The target was a CdiI immunity protein domain-containing protein from Chloroflexota.

Target sequence: MTVTTPLQDLRRLERFYNAGFHNRFLDVALRKIVSHQIERDEADLARVEAVLGEFEQRYDLSSTDFWQRYQAGQMPDEADFVEWNAFCKMRQRLVERLHILRGDQADA

Starting nanobody, numbered sequentially along the chain: EVQLVESGGGVVQPGRSLRLSCAASGFVSRSSLWSWVRQAPGKGLEWIGDIDADGDTDYNPSLKSLVTISRDDSTNTLYLQMNSLRAEDTAIYYCAKLLSLRKPRIYLWGKGTLVTVSS

The two are predicted to dock like this:
Amino acid sequence: MTVTTPLQDLRRLERFYNAGFHNRFLDVALRKIVSHQIERDEADLARVEAVLGEFEQRYDLSSTDFWQRYQAGQMPDEADFVEWNAFCKMRQRLVERLHILRGDQADA
Amino acid sequence: EVQLVESGGGVVQPGRSLRLSCAASGFVSRSSLWSWVRQAPGKGLEWIGDIDADGDTDYNPSLKSLVTISRDDSTNTLYLQMNSLRAEDTAIYYCAKLLSLRKPRIYLWGKGTLVTVSS
Repeated sequence: MTVTTPLQDLRRLERFYNAGFHNRFLDVALRKIVSHQIERDEADLARVEAVLGEFEQRYDLSSTDFWQRYQAGQMPDEADFVEWNAFCKMRQRLVERLHILRGDQADA
Repeated sequence: EVQLVESGGGVVQPGRSLRLSCAASGFVSRSSLWSWVRQAPGKGLEWIGDIDADGDTDYNPSLKSLVTISRDDSTNTLYLQMNSLRAEDTAIYYCAKLLSLRKPRIYLWGKGTLVTVSS
């Protein structure tokens, strides 16, 4: 049994569509895969943002301002701030993933 | 239940190198961030650095030239390599891991391992 990488499979499907072939099953399946991943990352982002909100309320400081200070070494070395930083990093990663998955830049 | 257990601490002479380990016991979901943090006597917690699930590292700028973080996913173990140790590197070293964003929501800390840099 020959195993291809996921990227190889995506390239094969791209060539299939570029050659003018269409298949309703493939159209629906691809849409469902992308939308499912978007929904999962959106749920994770909502949970991360709720945790960030808890920190923001506790310290009366936005996570954006906190993160700038933390990266500049201007926050005290405390457990809460280590955790707050970790959630800020996770938020950034999820936002970047969602940007890609949502196709916010359409290429011609 | 998941636990983080640090090891490799002890007494070491200045100028030497030391590698610390953090083993995740139990059944651990693959999370995106694993960190090293230390606390010197009488001081606050100092973030050393972290590594994500893809192997990308980020370090405290003041420590970047002295430390290296790596992970081995086959053994669920995080490593901290420290070089050219100084007396001010004496601290309790903790690992911490962002395990899951689902309930229960967990950012987990280990119990720490003591490193004493002394002649």

All structures and binding effects described here were predicted by computation, and none was measured in an experiment.

The first mutant combined Asp58Thr in the binder's CDR2 with Tyr107His in CDR3. The starting design could not be placed reliably on the target, so neither residue had known contacts. The mutant scored below the start, which remained the incumbent. Its own placement was also uncertain, leaving the loss unexplained.

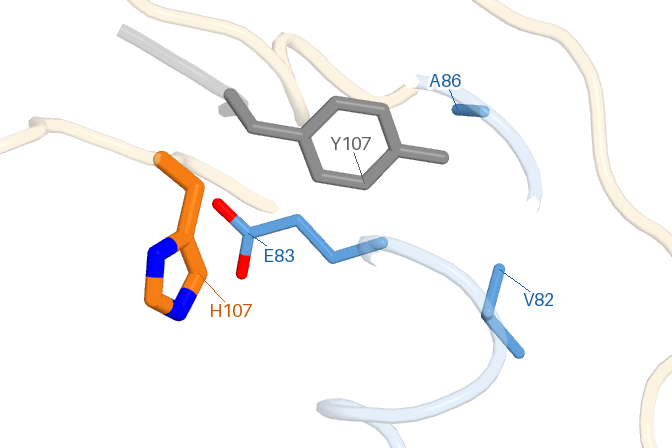
Tyr107His is shown with the old side chain in gray, the new one in orange, and target Val82, Glu83 and Ala86 in blue. Dashes in these pictures mark polar contacts in a single prediction; the text counts only contacts that most of the models share.

Tyr107Trp put a larger aromatic ring at position 107, whose partners were still unknown. Predicted binding was unchanged. No dependable binding mode emerged, and tyrosine stayed.

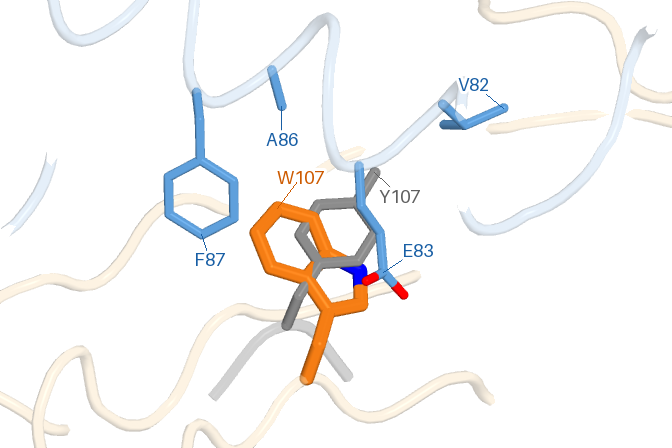
Tyr107Trp is shown beside target Val82, Glu83, Ala86 and Phe87.

Next came Val28Thr in CDR1 and Asp56Ser in CDR2, again without known contacts for the old residues. This mutant scored level with the incumbent and was set aside. Neither new side chain touched the target consistently, which may be why they mattered little.

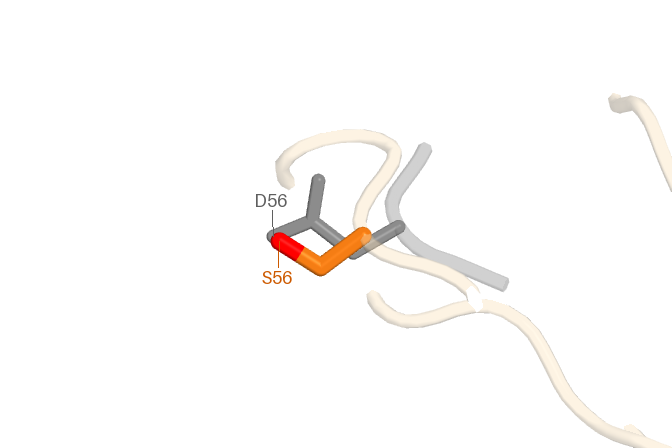
Asp56Ser is shown with no target residue near enough to draw.

Ser100Asp added a negative charge to CDR3, replacing a serine with no established partner. Predicted binding improved, and the mutant became the incumbent. The binder could now be placed on the target, yet Asp100 made no steady contact, so direct interactions did not explain the gain.

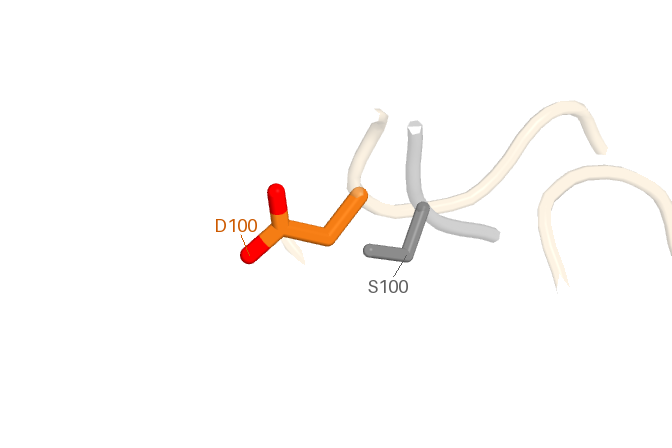
Ser100Asp is shown without any target residue in drawing range.

On this background, Tyr107His was tried alone. The tyrosine lay against target Glu83, Ala86 and Phe87, along one helix. The mutant scored far below the incumbent, and its position on the target became uncertain. Histidine, being smaller and more polar, probably covered this largely nonpolar patch less well.

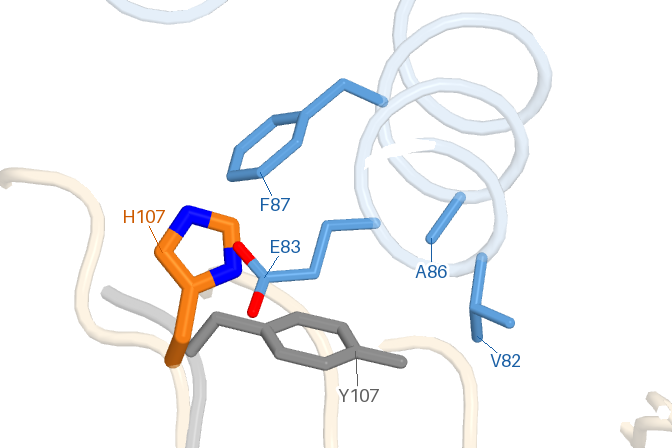
Tyr107His is laid onto the earlier design's pose, with target Val82, Glu83, Ala86 and Phe87.

Asp54Val was then paired with Leu101Met. Binder Asp54 formed a salt bridge with target Arg93, while Leu101 rested on target Asp44 and Val48. Predicted binding stayed about the same, and neither substitution was kept. Valine lost the bridge, whereas methionine retained both neighbors, reached target Met90 and made a backbone hydrogen bond to target Arg47. A loss and a gain may have cancelled.

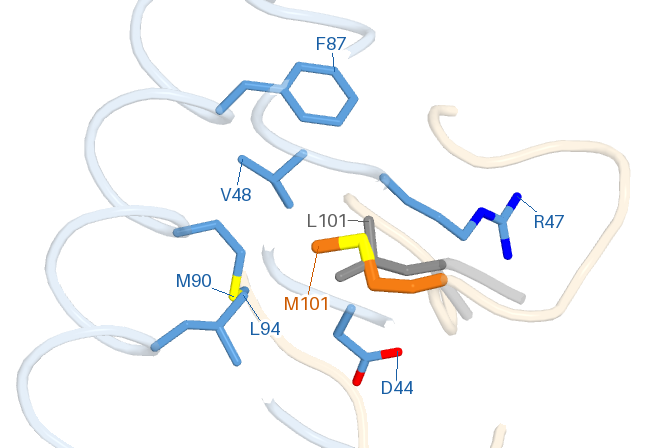
Leu101Met is shown among target Asp44, Arg47, Val48, Phe87, Met90 and Leu94.

Another mutant joined Asp56Asn to Leu98Ile. Asp56 had no regular partner, and Leu98 in CDR3 sat against target Ala86, Phe87 and Met90. The pair scored above the incumbent and was carried forward. Isoleucine kept the same neighbors, and Asn56 grazed target Arg93. Binder Ser31 gained a hydrogen bond to target Asp44, and binder Asp54 a salt bridge to target Arg97. These may have outweighed the approach of binder Arg30 to the like-charged target Arg40 and the loss of binder Trp109's hydrogen bond to target Glu83. Neither substitution could be credited alone.

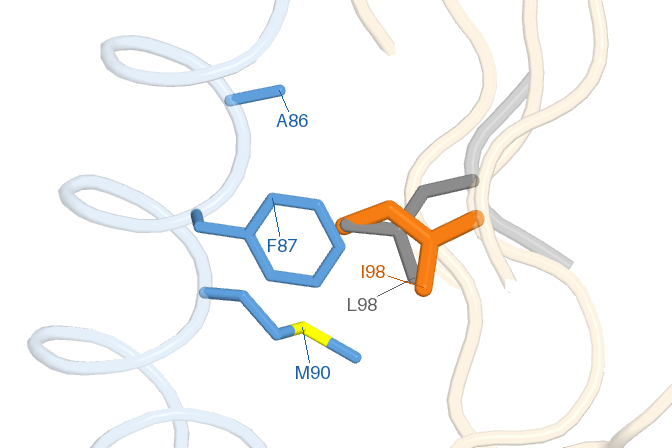
Leu98Ile is shown against target Ala86, Phe87 and Met90.

Arg105Leu replaced a CDR3 arginine that had no lasting contact with the target. Predicted binding was unchanged, so arginine remained. Leucine settled against target Arg47, Val51 and Phe87, and binder Tyr107 reached target Val82, but binder Leu101 left target Val48. The packing seemed to have been redistributed with little net benefit.

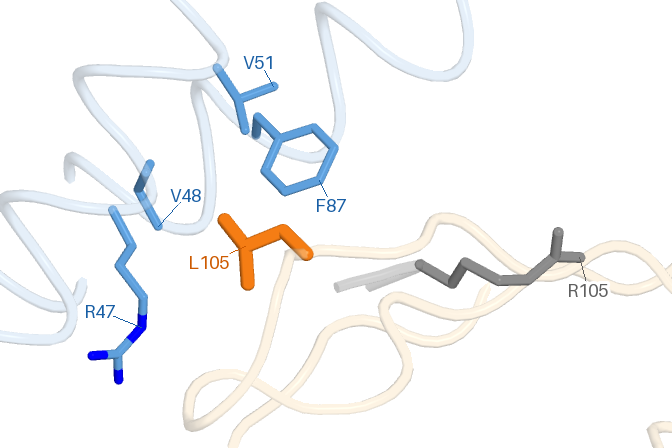
Arg105Leu is shown with the old binder laid onto the new pose, beside target Arg47, Val48, Val51 and Phe87.

Leu101Asp and Tyr107His were tested together. The leucine touched target Asp44, Arg47 and Val48, and the tyrosine target Glu83, Ala86 and Phe87. Predicted binding was greatly reduced, and no reliable placement remained. Histidine had already been costly alone, so any further penalty from putting a carboxylate near target Asp44 could not be separated out.

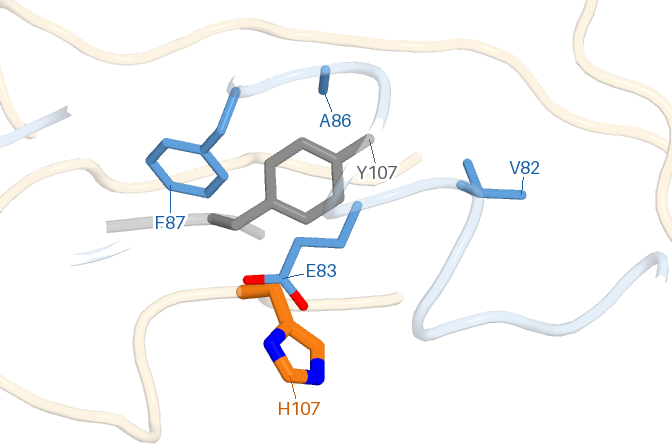
Tyr107His is shown near target Val82, Glu83, Ala86 and Phe87.

Asn56Gln lengthened a CDR2 side chain that only brushed target Arg93. The mutant scored on a par with the incumbent and was not retained. Glutamine made the same glancing contact. Binder Ser31 lost its hydrogen bond to target Asp44, perhaps offset by binder Arg30 moving away from target Arg40.

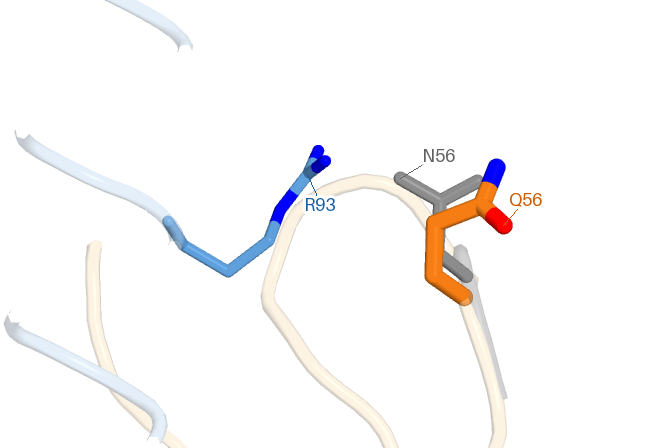
Asn56Gln is shown next to target Arg93.

Ile98Phe placed an aromatic ring where isoleucine met target Ala86, Phe87 and Met90. It scored below the incumbent. Phenylalanine kept those partners and added target Glu83, which binder Trp109 also engaged. However, the binder shifted, its Asp50 losing packing against target Lys89 and its Leu101 against target Asp44 and Val48. The ring was probably too bulky to fit without disturbing the rest of the interface.

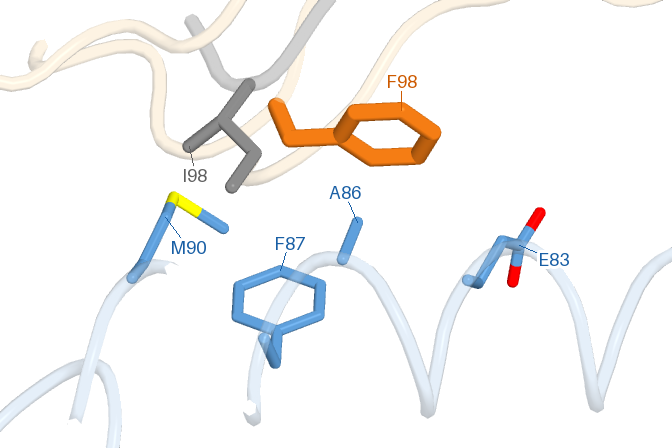
Ile98Phe is shown with target Glu83, Ala86, Phe87 and Met90.

Ser31Arg and Leu101Arg introduced two positive charges. Ser31 in CDR1 hydrogen-bonded to target Asp44, and Leu101 leaned on target Asp44, Arg47 and Val48. Predicted binding was sharply reduced, and the complex could no longer be modelled with confidence. Although Asp44 offered an opposite charge, crowding or repulsion from the target's nearby arginines may have dominated. Either substitution could have been responsible.

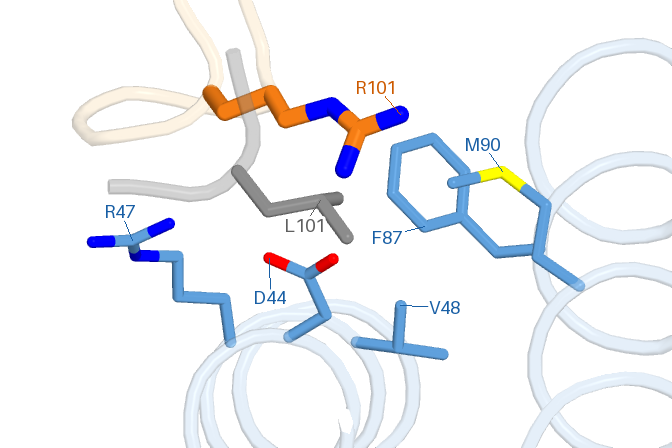
Leu101Arg is shown among target Asp44, Arg47, Val48, Phe87 and Met90.

Asn56Ser came with Ile98Leu, altering the light touch on target Arg93 and the packing against target Ala86, Phe87 and Met90. This mutant scored below the incumbent. Serine found no stable partner, and leucine missed Ala86. The changes that had accompanied Asn56 and Ile98 elsewhere were reversed, including the bonds to target Asp44 and Arg97. That suggested the incumbent's pair helped seat the neighboring loops, without showing which member mattered more.

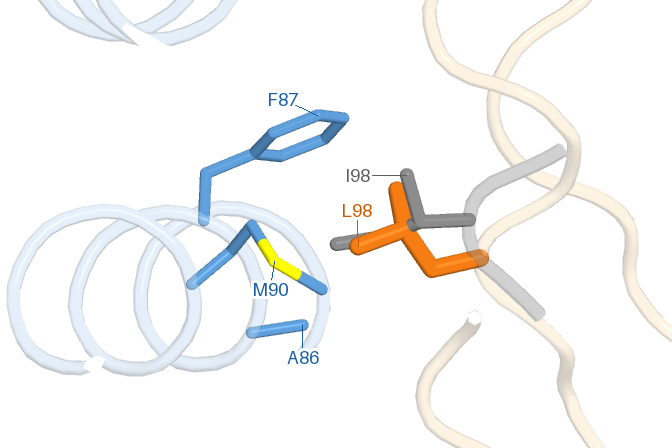
Ile98Leu is shown against target Ala86, Phe87 and Met90.

Ser31Val was combined with Pro104Arg. The serine supplied the hydrogen bond to target Asp44, while the CDR3 proline had no consistent contact. Predicted binding improved, and both substitutions entered the incumbent. Val31 packed against target Met90, and Arg104 formed a salt bridge with target Glu54. Binder Asp100 now bridged to target Arg47, though it also neared the like-charged Asp44. Binder Arg105 moved onto target Asp44 as binder Leu101 left both that residue and Val48. The gain could have come from either substitution or from these rearranged contacts.

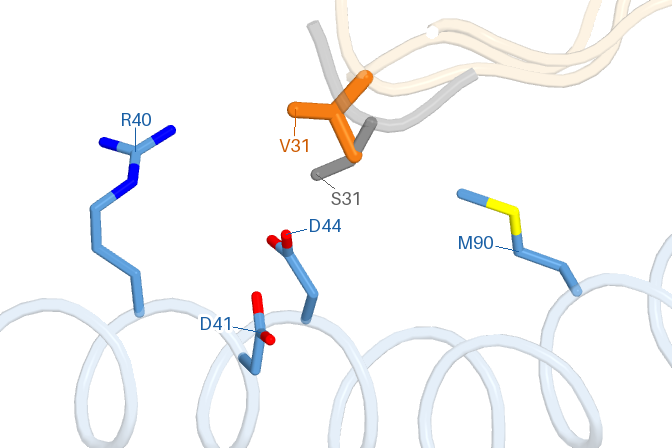
Ser31Val is shown with target Arg40, Asp41, Asp44 and Met90.

Ser32Glu and Leu33Met changed adjacent CDR1 positions. Ser32 skimmed target Met90, and Leu33 lay on target Ala86 and Lys89. The mutant scored below the incumbent. Glutamate still hardly reached Met90, and methionine exchanged the leucine's partners for that same residue. Binder Arg104 lost its salt bridge, binder Tyr107 traded target Val82 for Phe87, and binder Trp109 regained its bond to target Glu83. The lost leucine packing and salt bridge plausibly outweighed the additions.

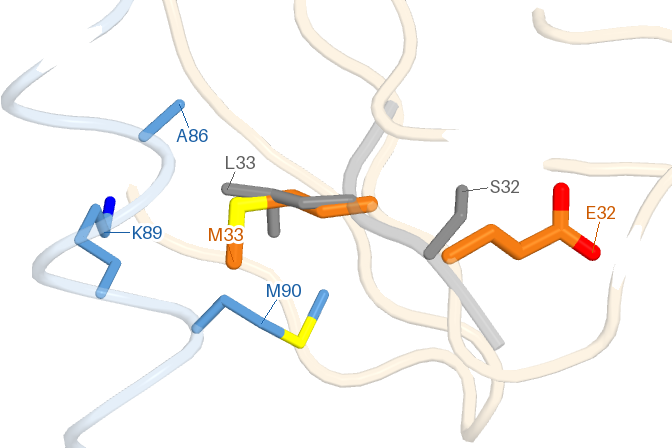
Leu33Met and Ser32Glu are shown beside target Ala86, Lys89 and Met90.

Ser32Arg then changed only the serine at the edge of target Met90. Predicted binding was greatly reduced. With no trustworthy placement, the cause was uncertain, but a long, positive side chain may have lacked room or been repelled by target Arg47. A need for a small residue here would also fit the glutamate mutant.

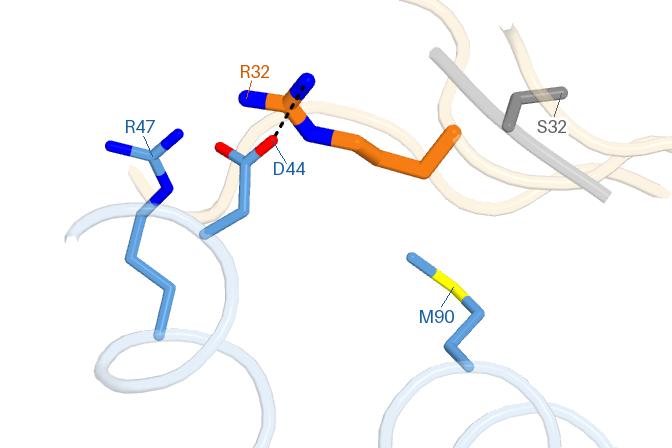
Ser32Arg is shown near target Asp44, Arg47 and Met90.

Arg105Leu was tried again in the current incumbent. By now the arginine lay against target Asp44, Arg47 and Phe87, forming a salt bridge with Asp44 but sitting close to the positive charge of Arg47. The mutant scored above the incumbent and replaced it. Leucine packed against target Arg47, Val48 and Phe87, binder Lys103 gained a backbone hydrogen bond to Arg47, and binder Val31 reached target Asp44. Binder Asp100 no longer crowded that aspartate, although Arg104 lost its salt bridge. Relief of charge repulsion probably helped, which would explain why the substitution had been neutral when the arginine made no steady contact.

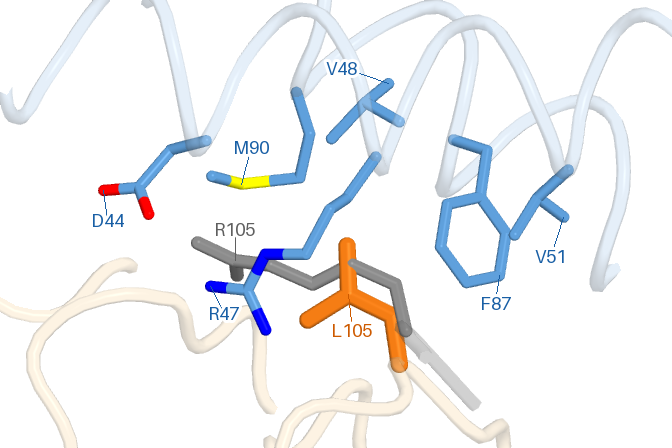
Arg105Leu is shown among target Asp44, Arg47, Val48, Val51, Phe87 and Met90.

Val31Tyr enlarged the CDR1 residue resting on target Asp44. Predicted binding was reduced. Tyrosine hydrogen-bonded to target Gln37 and Arg97 and lay against Arg40 and Arg97. Meanwhile, binder Arg30 moved away from target Arg47 but lost a salt bridge to target Asp44, and binder Leu33 came off target Met90. The large ring apparently made its contacts at the expense of more useful ones.

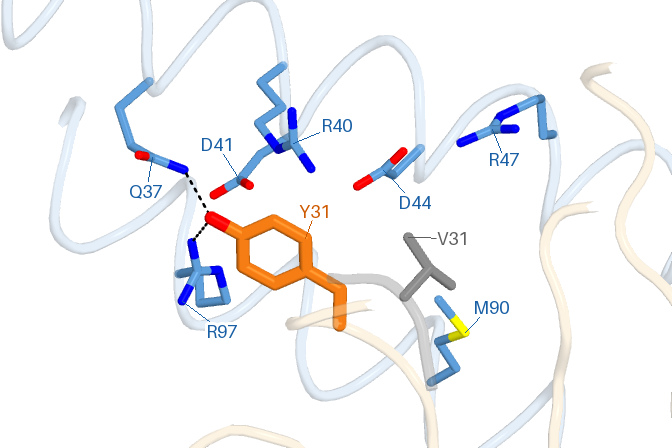
Val31Tyr is shown with target Gln37, Arg40, Asp41, Asp44, Arg47, Met90 and Arg97.

Arg104Lys exchanged one positive residue for another at a CDR3 position that only grazed target Arg47. The mutant scored level with the incumbent, and arginine stayed. Lysine touched Arg47 just as lightly, consistent with a peripheral role.

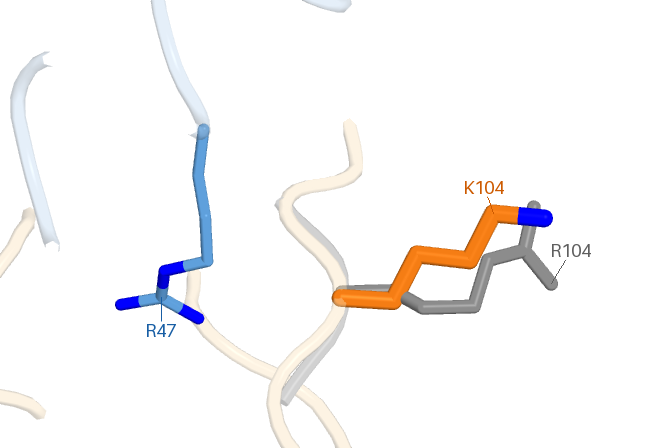
Arg104Lys is shown beside target Arg47.

The best design overall carried Ser31Val, Asp56Asn, Leu98Ile, Ser100Asp, Pro104Arg and Arg105Leu. It scored far above the start, and its interface was predicted with moderate confidence.

Final sequence: EVQLVESGGGVVQPGRSLRLSCAASGFVSRVSLWSWVRQAPGKGLEWIGDIDADGNTDYNPSLKSLVTISRDDSTNTLYLQMNSLRAEDTAIYYCAKILDLRKRLIYLWGKGTLVTVSS

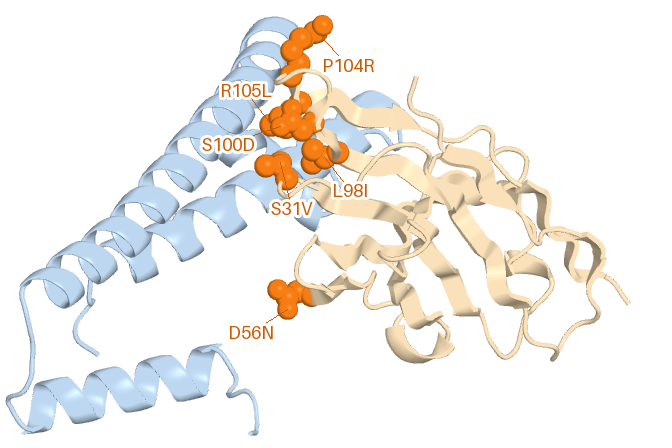
The whole final complex is shown with the target in pale blue, the binder in pale orange, and side chains that differ from the start as orange spheres.

Against this target, the predictions favored a nonpolar center bordered by complementary charges. Binder Leu33, Ile98 and Leu105 covered the helical surface around target Val48, Ala86, Phe87 and Met90 with medium-sized aliphatic side chains. Binder Tyr107 laid a large aromatic ring on target Val82, Glu83 and Ala86, and framework Leu45 and Trp109 extended the packing to target Ala79. In CDR2, Asp50, Asp52, Asp54 and Asp58 met target Lys89, Arg93 and Arg97, although no mutant tested one of these bridges alone. Binder Asp100 and the Lys103 backbone engaged target Arg47, while binder Arg30 paired with target Asp44.

The predictions also favored compact residues at binder positions 31 and 32. Single substitutions argued against tyrosine at 31, arginine at 32, phenylalanine at 98 and histidine at 107, and against arginine at 105 when it sat near target Arg47. Charge at binder position 101 looked unfavorable too, but only in double mutants. Extra contacts were not enough to improve predicted binding, and a substitution's value depended on what happened to the contacts around it.